# Minibinder variants against an anti-restriction SAMase

The target is an anti-restriction SAMase.

Target sequence: MYRIYASAYRQSNAECVNLALHCKALRTVQDMFGVIPVTLTGKFDNAYELSMVFPVDGIYEIRQAVKLFCKAFEQDCIMVVTDDNDAIFMDSPYPGKPAGKFVSKTEAEMEAGQFTAWTYDGEQFWVVEA

Starting binder sequence: NKYEKKAKKLEKKTIKEIKETQSPENAKVIIEIFKEFLKEANAAKTKKARDKLYLEYAYEMGEYGPTEEVADLILELYMVILAEKEEEAKQ

Modelled complex:
């Protein structure tokens, strides 16, 4: 049981191109994994973007998600979150770096801190803490 | 059995690919990590424990820059291990 956090946005693209890529990625995830991904808003590398979260059952699907986003959508990595909220950044050709814990933050905590990367699921902010 | 035969063939192929695509120094380290992973994955008691081992060894191995072909071979071998363990659990 894993959650995949990934984006199809590329910094060099116009917003309309990125929105089209996001929609294509949502459809592709649904077709490949049989799940409906949830669109997230967020900030990564000081840039706002849309991303998505979707569940997968095991390592095979994680590897397929890495290939999808890192090859077809040319992303540097995806983030995999375990059911223990361990966050792992993973890229092609190999799953990568333990990043820490994936934890929720209140709006007050977000304002009090200096978070340069986060996601928002419509209810809570989420960040990786090393 | 058929799982052991397939796993041994994939292990041999993986080691060959590592040696062909890496410096001798890197190949030695990657093969060591790979063999330790196989030993521990076969010994693990649950799928959750095996998956954790896979992610940990994949990270450690990634520092040495294995190719996508090596990564795909290791995944294929891991899926054989999972299939064998699932078959054993049905008994």
């Amino acid at each position: 049981m894993y959650r995949i956090y990934a984006s199809a946005y590329r910094q060099s693209n116009a917003e309309c191109v990125n929105l089209a890529l996001h929609c294509k990625a949502l459809r592709t995830v649904q077709d490949m994994f049989g799940v409906i991904p949830v669109t997230l808003t967020g900030k990564f590398d000081n840039a706002y973007e849309l991303s998505m979260v979707f569940p997968v059952d095991g390592i095979y699907e994680i590897r397929q998600a890495v290939k999808l986003f890192c090859k077809a959508f040319e992303q540097d990595c995806i983030m995999v979150v375990t059911d223990d909220n361990d966050a792992i950044f993973m890229d092609s050709p190999y799953p990568g770096k333990p990043a820490g814990k994936f934890v929720s933050k209140t709006e007050a905590e977000m304002e009090a801190g200096q978070f340069t990367a986060w996601t928002y699921d419509g209810e809570q902010f989420w960040v990786v803490e090393a | 059995n058929k799982y052991e035969k397939k796993a041994k063939k994939l292990e041999k192929k993986t080691i060959k690919e590592i040696k062909e695509t890496q410096s001798p120094e890197n190949a030695k380290v990657i093969i060591e990590i790979f063999k330790e992973f196989l030993k521990e994955a076969n010994a693990a008691k649950t799928k959750k424990a095996r998956d954790k081992l896979y992610l940990e060894y994949a990270y450690e191995m990634g520092e040495y820059g294995p190719t996508e072909e090596v990564a795909d071979l290791i995944l294929e071998l891991y899926m054989v291990i999972l299939a064998e363990k699932e078959e054993e659990a049905k008994q």

Every structure and outcome here is a computed prediction, and none has been measured at the bench.

## Helices 3 and 4 and the loop between them

Y54I, in the binder's helix 3, is predicted to make the binder far less sticky toward the target. Tyr54 rests against the target's Ile59, whereas with isoleucine the binder cannot be placed reliably. A short, branched side chain probably cannot cover the surface that the ring does. The starting design remains the running best.

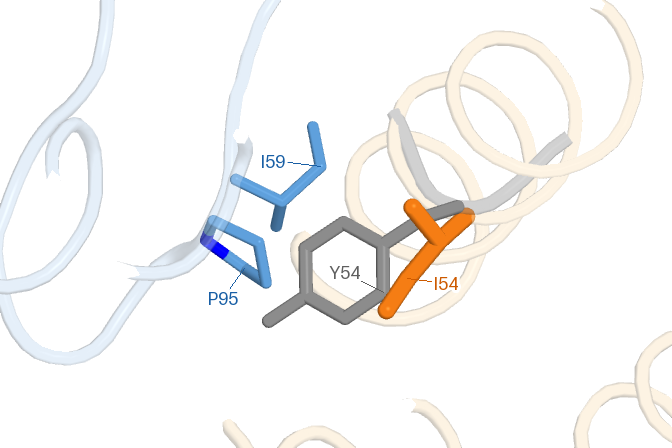
Y54I beside target Ile59 and Pro95, with the old side chain in gray, the new one in orange and target residues in blue. In every panel, a dashed line is a polar contact in that particular model; the text follows the consensus of the predictions, so the two can differ.

If I74V is made in helix 4, binding is likely to be comparable. Isoleucine and valine both only graze the target's Tyr94, so trimming a carbon presumably costs little. Ile74 stays.

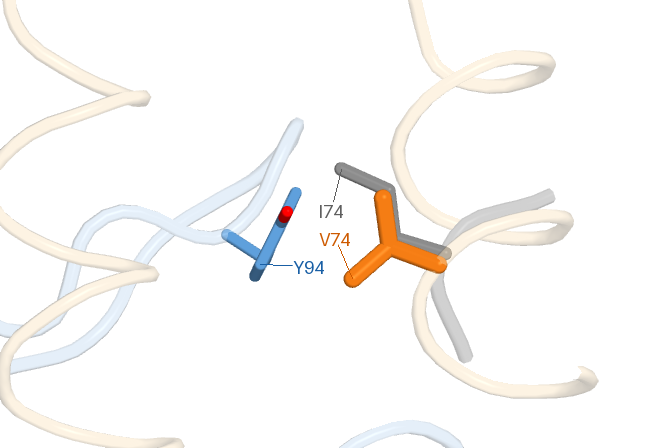
I74V near target Tyr94.

Predicted affinity after D51W/A71Y stands far below that of the running best. Binder Asp51, in helix 3, hydrogen-bonds to the target's Tyr2 and lies against it and Ile59, while binder Ala71, in helix 4, meets target Tyr94. The variant has no dependable bound structure. Two large rings may crowd the interface, but neither can be blamed separately.

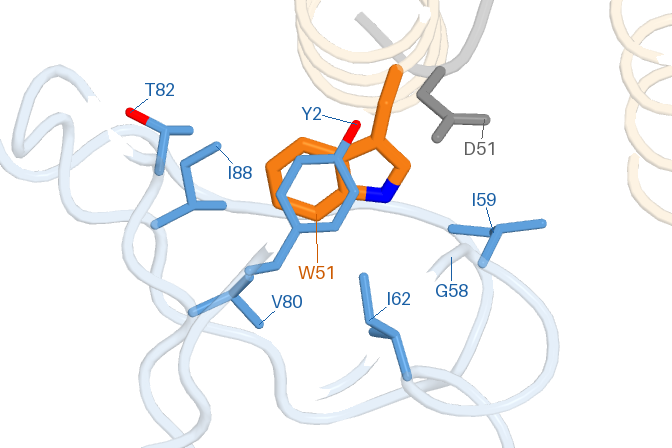
D51W among target Tyr2, Gly58, Ile59, Ile62, Val80, Thr82 and Ile88.

Modelled engagement of the target by the K48N/T67W variant wanes sharply. Lys48, in helix 3, forms salt bridges with the target's Asp83 and Asp84, and the shorter, neutral asparagine finds no lasting partner. In the binder's loop, Thr67 brushes target Pro93, whereas tryptophan leans on Tyr94. Binder Ala58 also loses target Tyr94, and binder Glu68 its salt bridge to target Arg63. The lost charge, the added bulk or both could be responsible.

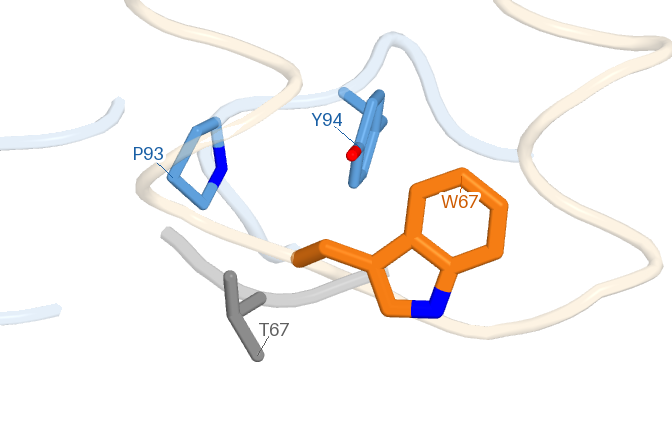
T67W beside target Pro93 and Tyr94.

With K48R, the binder likely ranks alongside the running best. Arginine keeps the salt bridge to the target's Asp84 and gives up the one to Asp83, which suggests that the latter is dispensable. The mutation is not kept.

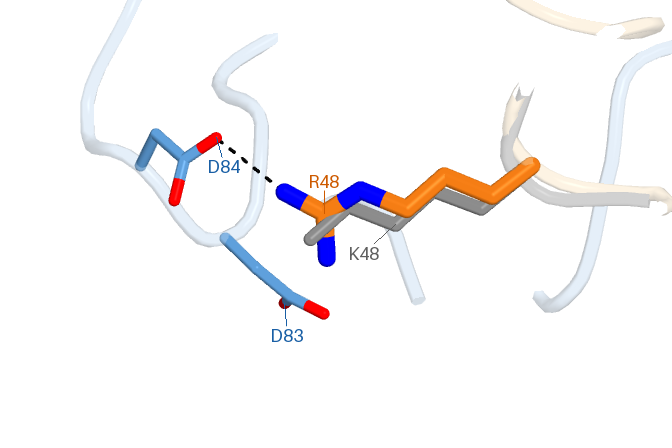
K48R beside target Asp83 and Asp84.

Y54E/T67I renders the binder much less sticky in the prediction. Glu54 still touches the target's Ile59 and gains a salt bridge to its Arg63, but binder Glu68 and Asp72 both lose theirs to that arginine, as though the new acid competes with them. Ile67 trades a glancing contact with target Pro93 for one with Tyr94, and binder Ala58 loses that tyrosine. Y54I makes the missing ring a plausible cause, although this pair cannot be disentangled.

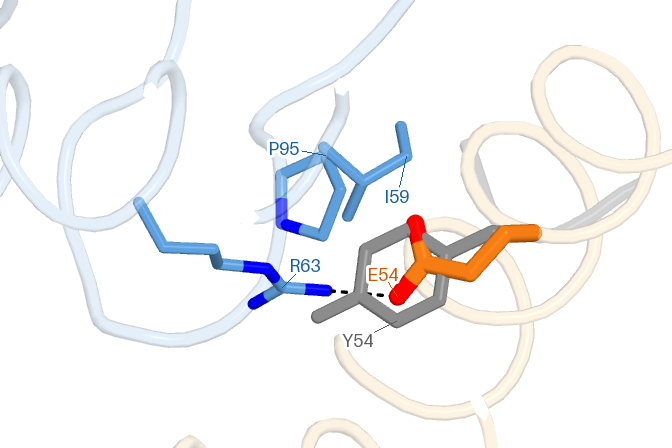
Y54E with target Ile59, Arg63 and Pro95.

## The target's Tyr94 loop and the surrounding surface

If A58M/A71M is made, binding is expected to be better, and this variant becomes the running best. In helix 3, Ala58 sits against the target's Tyr94 and Pro95, yet Met58 holds no consistent contact. In helix 4, Met71 meets Tyr94 as the alanine does. These contacts do not explain the gain or show which methionine supplies it.

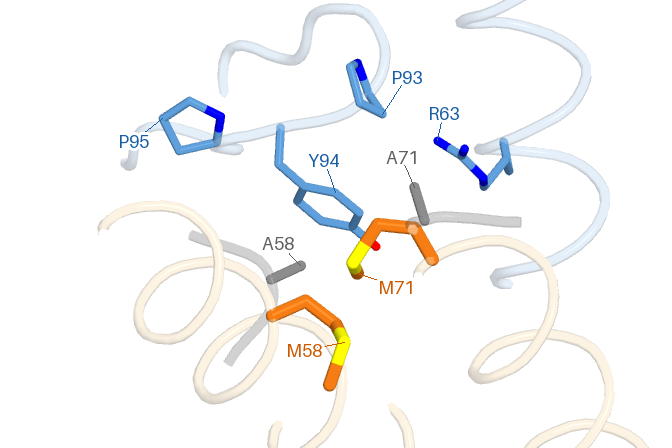
A58M/A71M around target Arg63, Pro93, Tyr94 and Pro95.

Computed affinity after D51M stands below that of the running best. Methionine stays against the target's Tyr2, but it loses the hydrogen bond and shifts from Ile59 to Gly58. Binder Leu55 picks up Tyr2, and target Lys67 switches its salt bridge from binder Asp72 to Glu68. The short, polar aspartate seems to fit this corner better than a long hydrophobic chain.

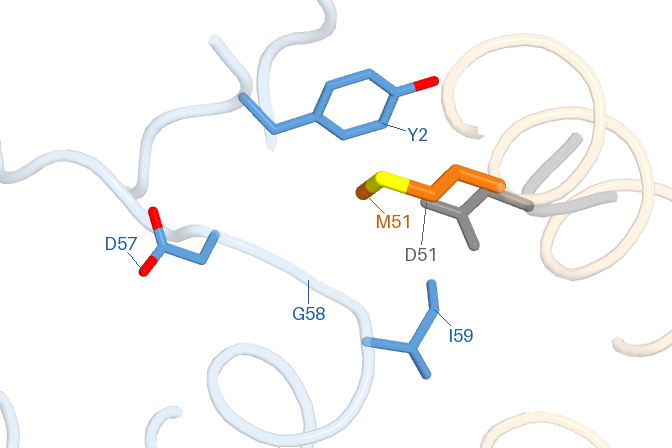
D51M near target Tyr2, Asp57, Gly58 and Ile59.

Engagement by the E68K/M71I variant is predicted to fall steeply. Glu68, in helix 4, pairs with the target's Arg63 and Lys71 and rests on its Pro93. Lysine keeps none of this, as one would expect of a positive charge facing a basic patch. Binder Ile71 gives up the methionine's contact with target Tyr94 and only skims Arg63 and Pro93, while binder Leu75 loses target Tyr60. Charge reversal is an obvious suspect, but the branched isoleucine may contribute.

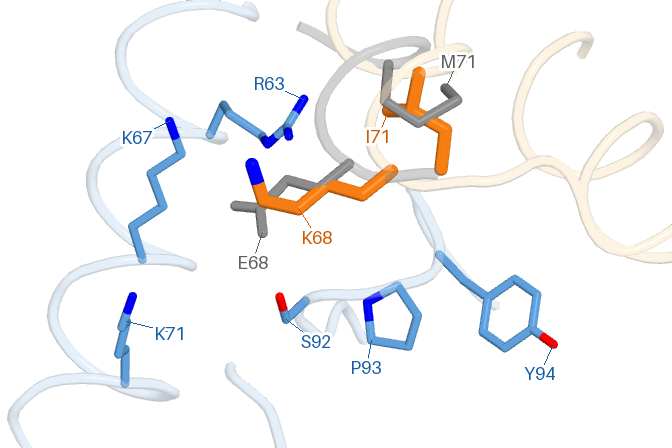
E68K/M71I with target Arg63, Lys67, Lys71, Ser92, Pro93 and Tyr94.

With K48Y/Y54L, the binder likely ranks far below the running best. Tyr48 replaces the salt bridge to the target's Asp84 with a hydrogen bond. Leu54 still reaches target Ile59, but binder Tyr78 no longer does. Either mutation may matter, though the result fits the idea that the Tyr54 ring helps organize the packing around Ile59.

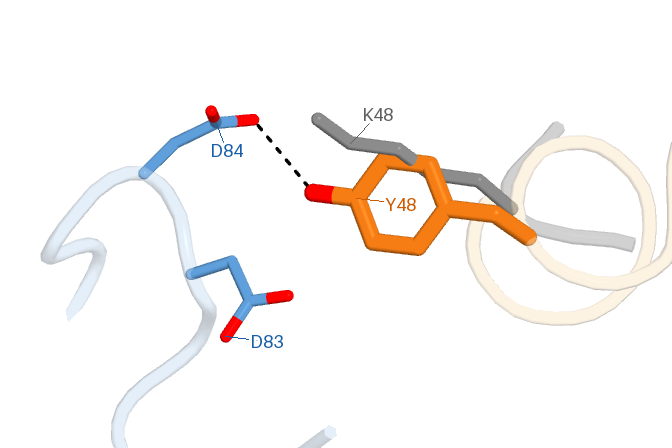
K48Y beside target Asp83 and Asp84.

Y59Q, in helix 3, makes the modelled binder stickier, and it joins A58M/A71M in the running best. Tyrosine lies along the target's Gly96, Lys97 and Pro98, while glutamine covers Pro95, Gly96 and Lys97. A slimmer, flexible polar side chain may follow this loop more comfortably than a rigid ring, though no new hydrogen bond appears.

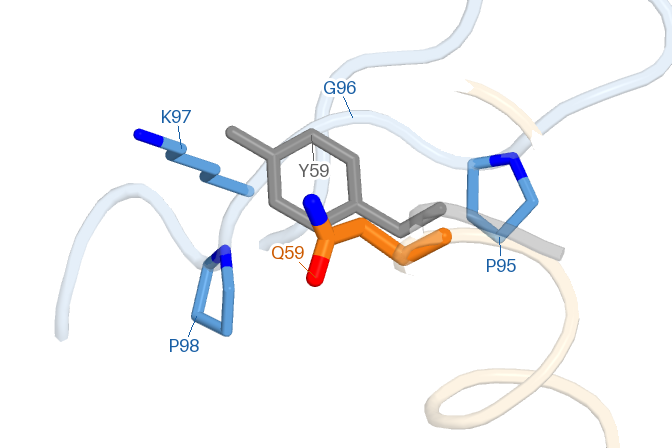
Y59Q along target Pro95, Gly96, Lys97 and Pro98.

If L75R is made in helix 4, binding is predicted to be far poorer. Leu75 nestles against the target's Tyr60 and Arg63, and with arginine no convincing bound arrangement emerges. The mutation probably both spoils a hydrophobic contact and forces a positive charge next to Arg63.

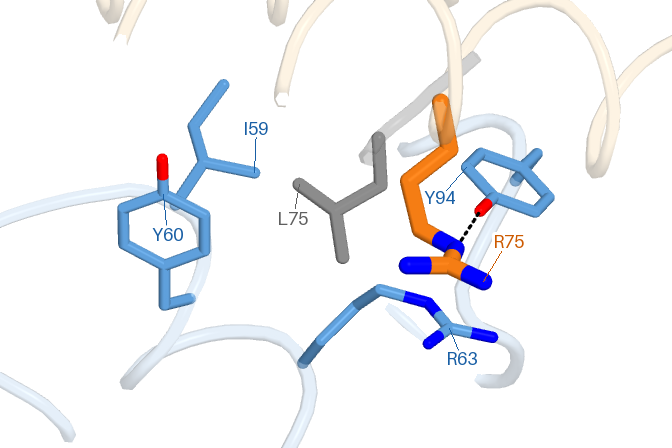
L75R among target Ile59, Tyr60, Arg63 and Tyr94.

Predicted affinity after M71A stands above that of the running best, so the restored alanine is carried forward with A58M/Y59Q. Both side chains contact the target's Pro93 and Tyr94, but with alanine there are also backbone hydrogen bonds to Arg63 and Tyr94, suggesting a closer approach. Binder Met58 now reaches target Tyr94, binder Leu55 moves from target Pro95 to Tyr2, and binder Glu63 pairs with target Lys97.

The gain comes even though binder Lys48 loses its salt bridge to target Asp84 and binder Asp51 its hydrogen bond to target Tyr2. It also hints that A58M is the useful half of the earlier pair, although that mutation is never tested alone.

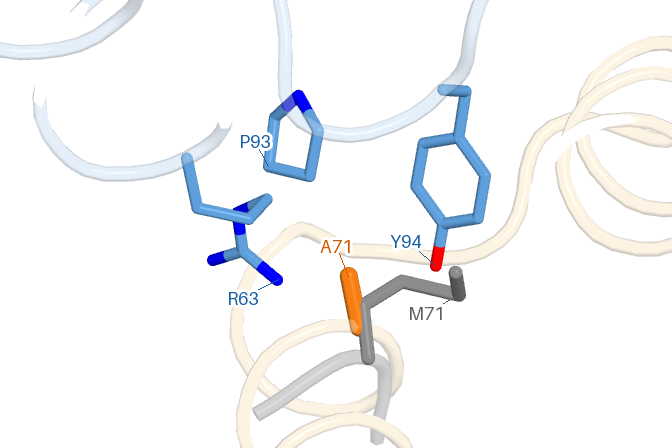
M71A beside target Arg63, Pro93 and Tyr94.

Modelled engagement by the V70L variant persists essentially unchanged. Either side chain at this helix 4 position makes only fleeting contact with the target's Tyr94. Binder Lys48 regains target Asp84 while binder Glu63 loses target Lys97, perhaps an even trade of salt bridges. Val70 stays.

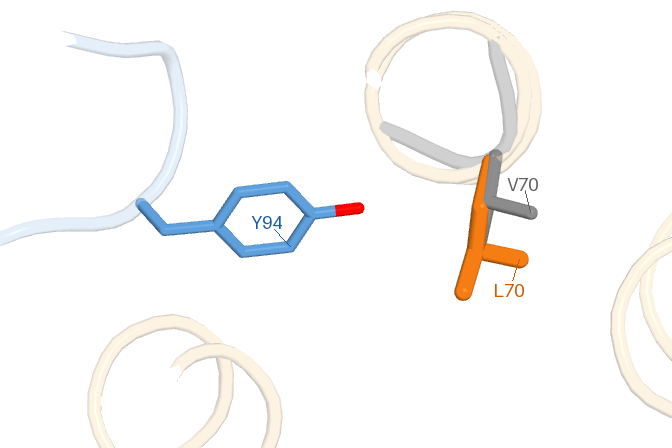
V70L near target Tyr94.

With M58F, the binder is expected to rank alongside the running best. Phenylalanine covers the target's Tyr94 and Pro95 as methionine does, so the site appears to accept either large hydrophobic side chain. Binder Tyr54 gains a hydrogen bond to target Arg63, and binder Glu63 loses its salt bridge to target Lys97. Met58 is retained.

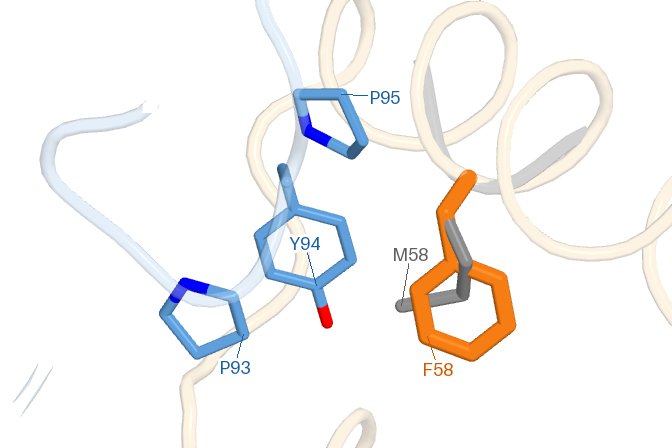
M58F with target Pro93, Tyr94 and Pro95.

## The binder's loops

P66I, between helices 3 and 4, is predicted to leave the binder less sticky. Isoleucine lies against the target's Tyr94 as proline does, but neighbouring binder Thr67 loses its backbone hydrogen bond to that tyrosine. Binder Met58 and Leu55 also let go of target Pro95 and Tyr2, respectively. Binder Lys48 recovers its salt bridge to target Asp84 and binder Asp51 its hydrogen bond to Tyr2, evidently without making up the difference. Proline probably helps by holding the loop backbone in shape.

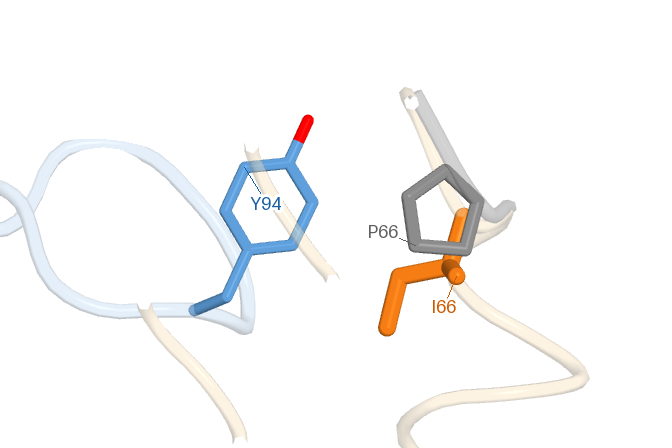
P66I beside target Tyr94.

If S23T is made, predicted binding is comparable. Neither serine nor threonine makes sustained contact with the target from this binder loop, so the extra methyl group presumably has little to act on. The mutation is not kept.

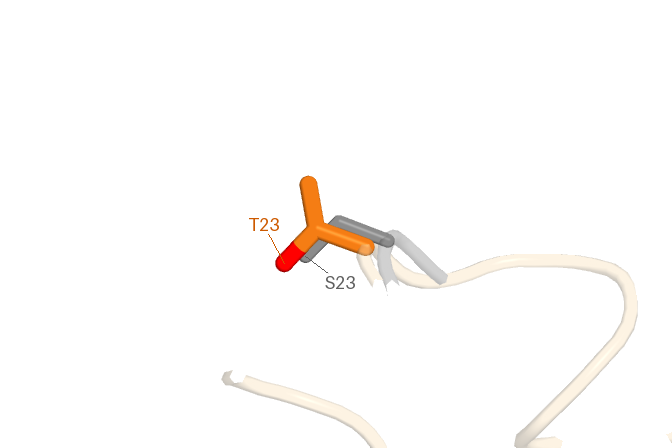
S23T, with no target residue close enough to be drawn.

## The interface as a whole

The best design overall is the starting binder with A58M/Y59Q. It is predicted to bind far better than the start, and its interface is modelled with confidence.

Final binder sequence: NKYEKKAKKLEKKTIKEIKETQSPENAKVIIEIFKEFLKEANAAKTKKARDKLYLEYMQEMGEYGPTEEVADLILELYMVILAEKEEEAKQ

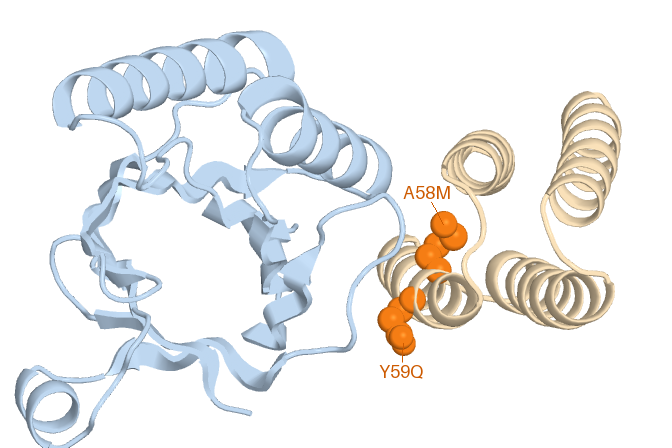
The final complex, with the target in pale blue, the binder in pale orange and the A58M/Y59Q side chains as orange spheres.

The predictions favor a binder that fits closely around the target's loop from Pro93 to Lys97. On the binder, that means methionine or phenylalanine at 58, glutamine in preference to tyrosine at 59, proline at 66 and a small alanine at 71, with backbone hydrogen bonds linking positions 67 and 71 to target Tyr94.

They also favor hydrophobic cover for the target's Ile59 and Tyr60, supplied by binder Tyr54, Leu55, Leu75, Tyr78 and Met79, of which only Tyr54 and Leu75 are probed by mutation. Beside target Tyr2, aspartate is preferred to methionine at binder position 51. The acids Glu68 and Asp72 complement the target's Lys71 and Arg63. Lysine and arginine serve about equally at binder position 48, although the best design does without a salt bridge there.

The changes to avoid are removing the ring at 54, putting arginine at 75 and replacing Pro66 with isoleucine. A positive charge at 68 and bulky rings at 51, 67 or 71 also look unfavorable, though that evidence comes only from paired mutations. Conservative swaps at binder positions 23, 70 and 74 make little predicted difference.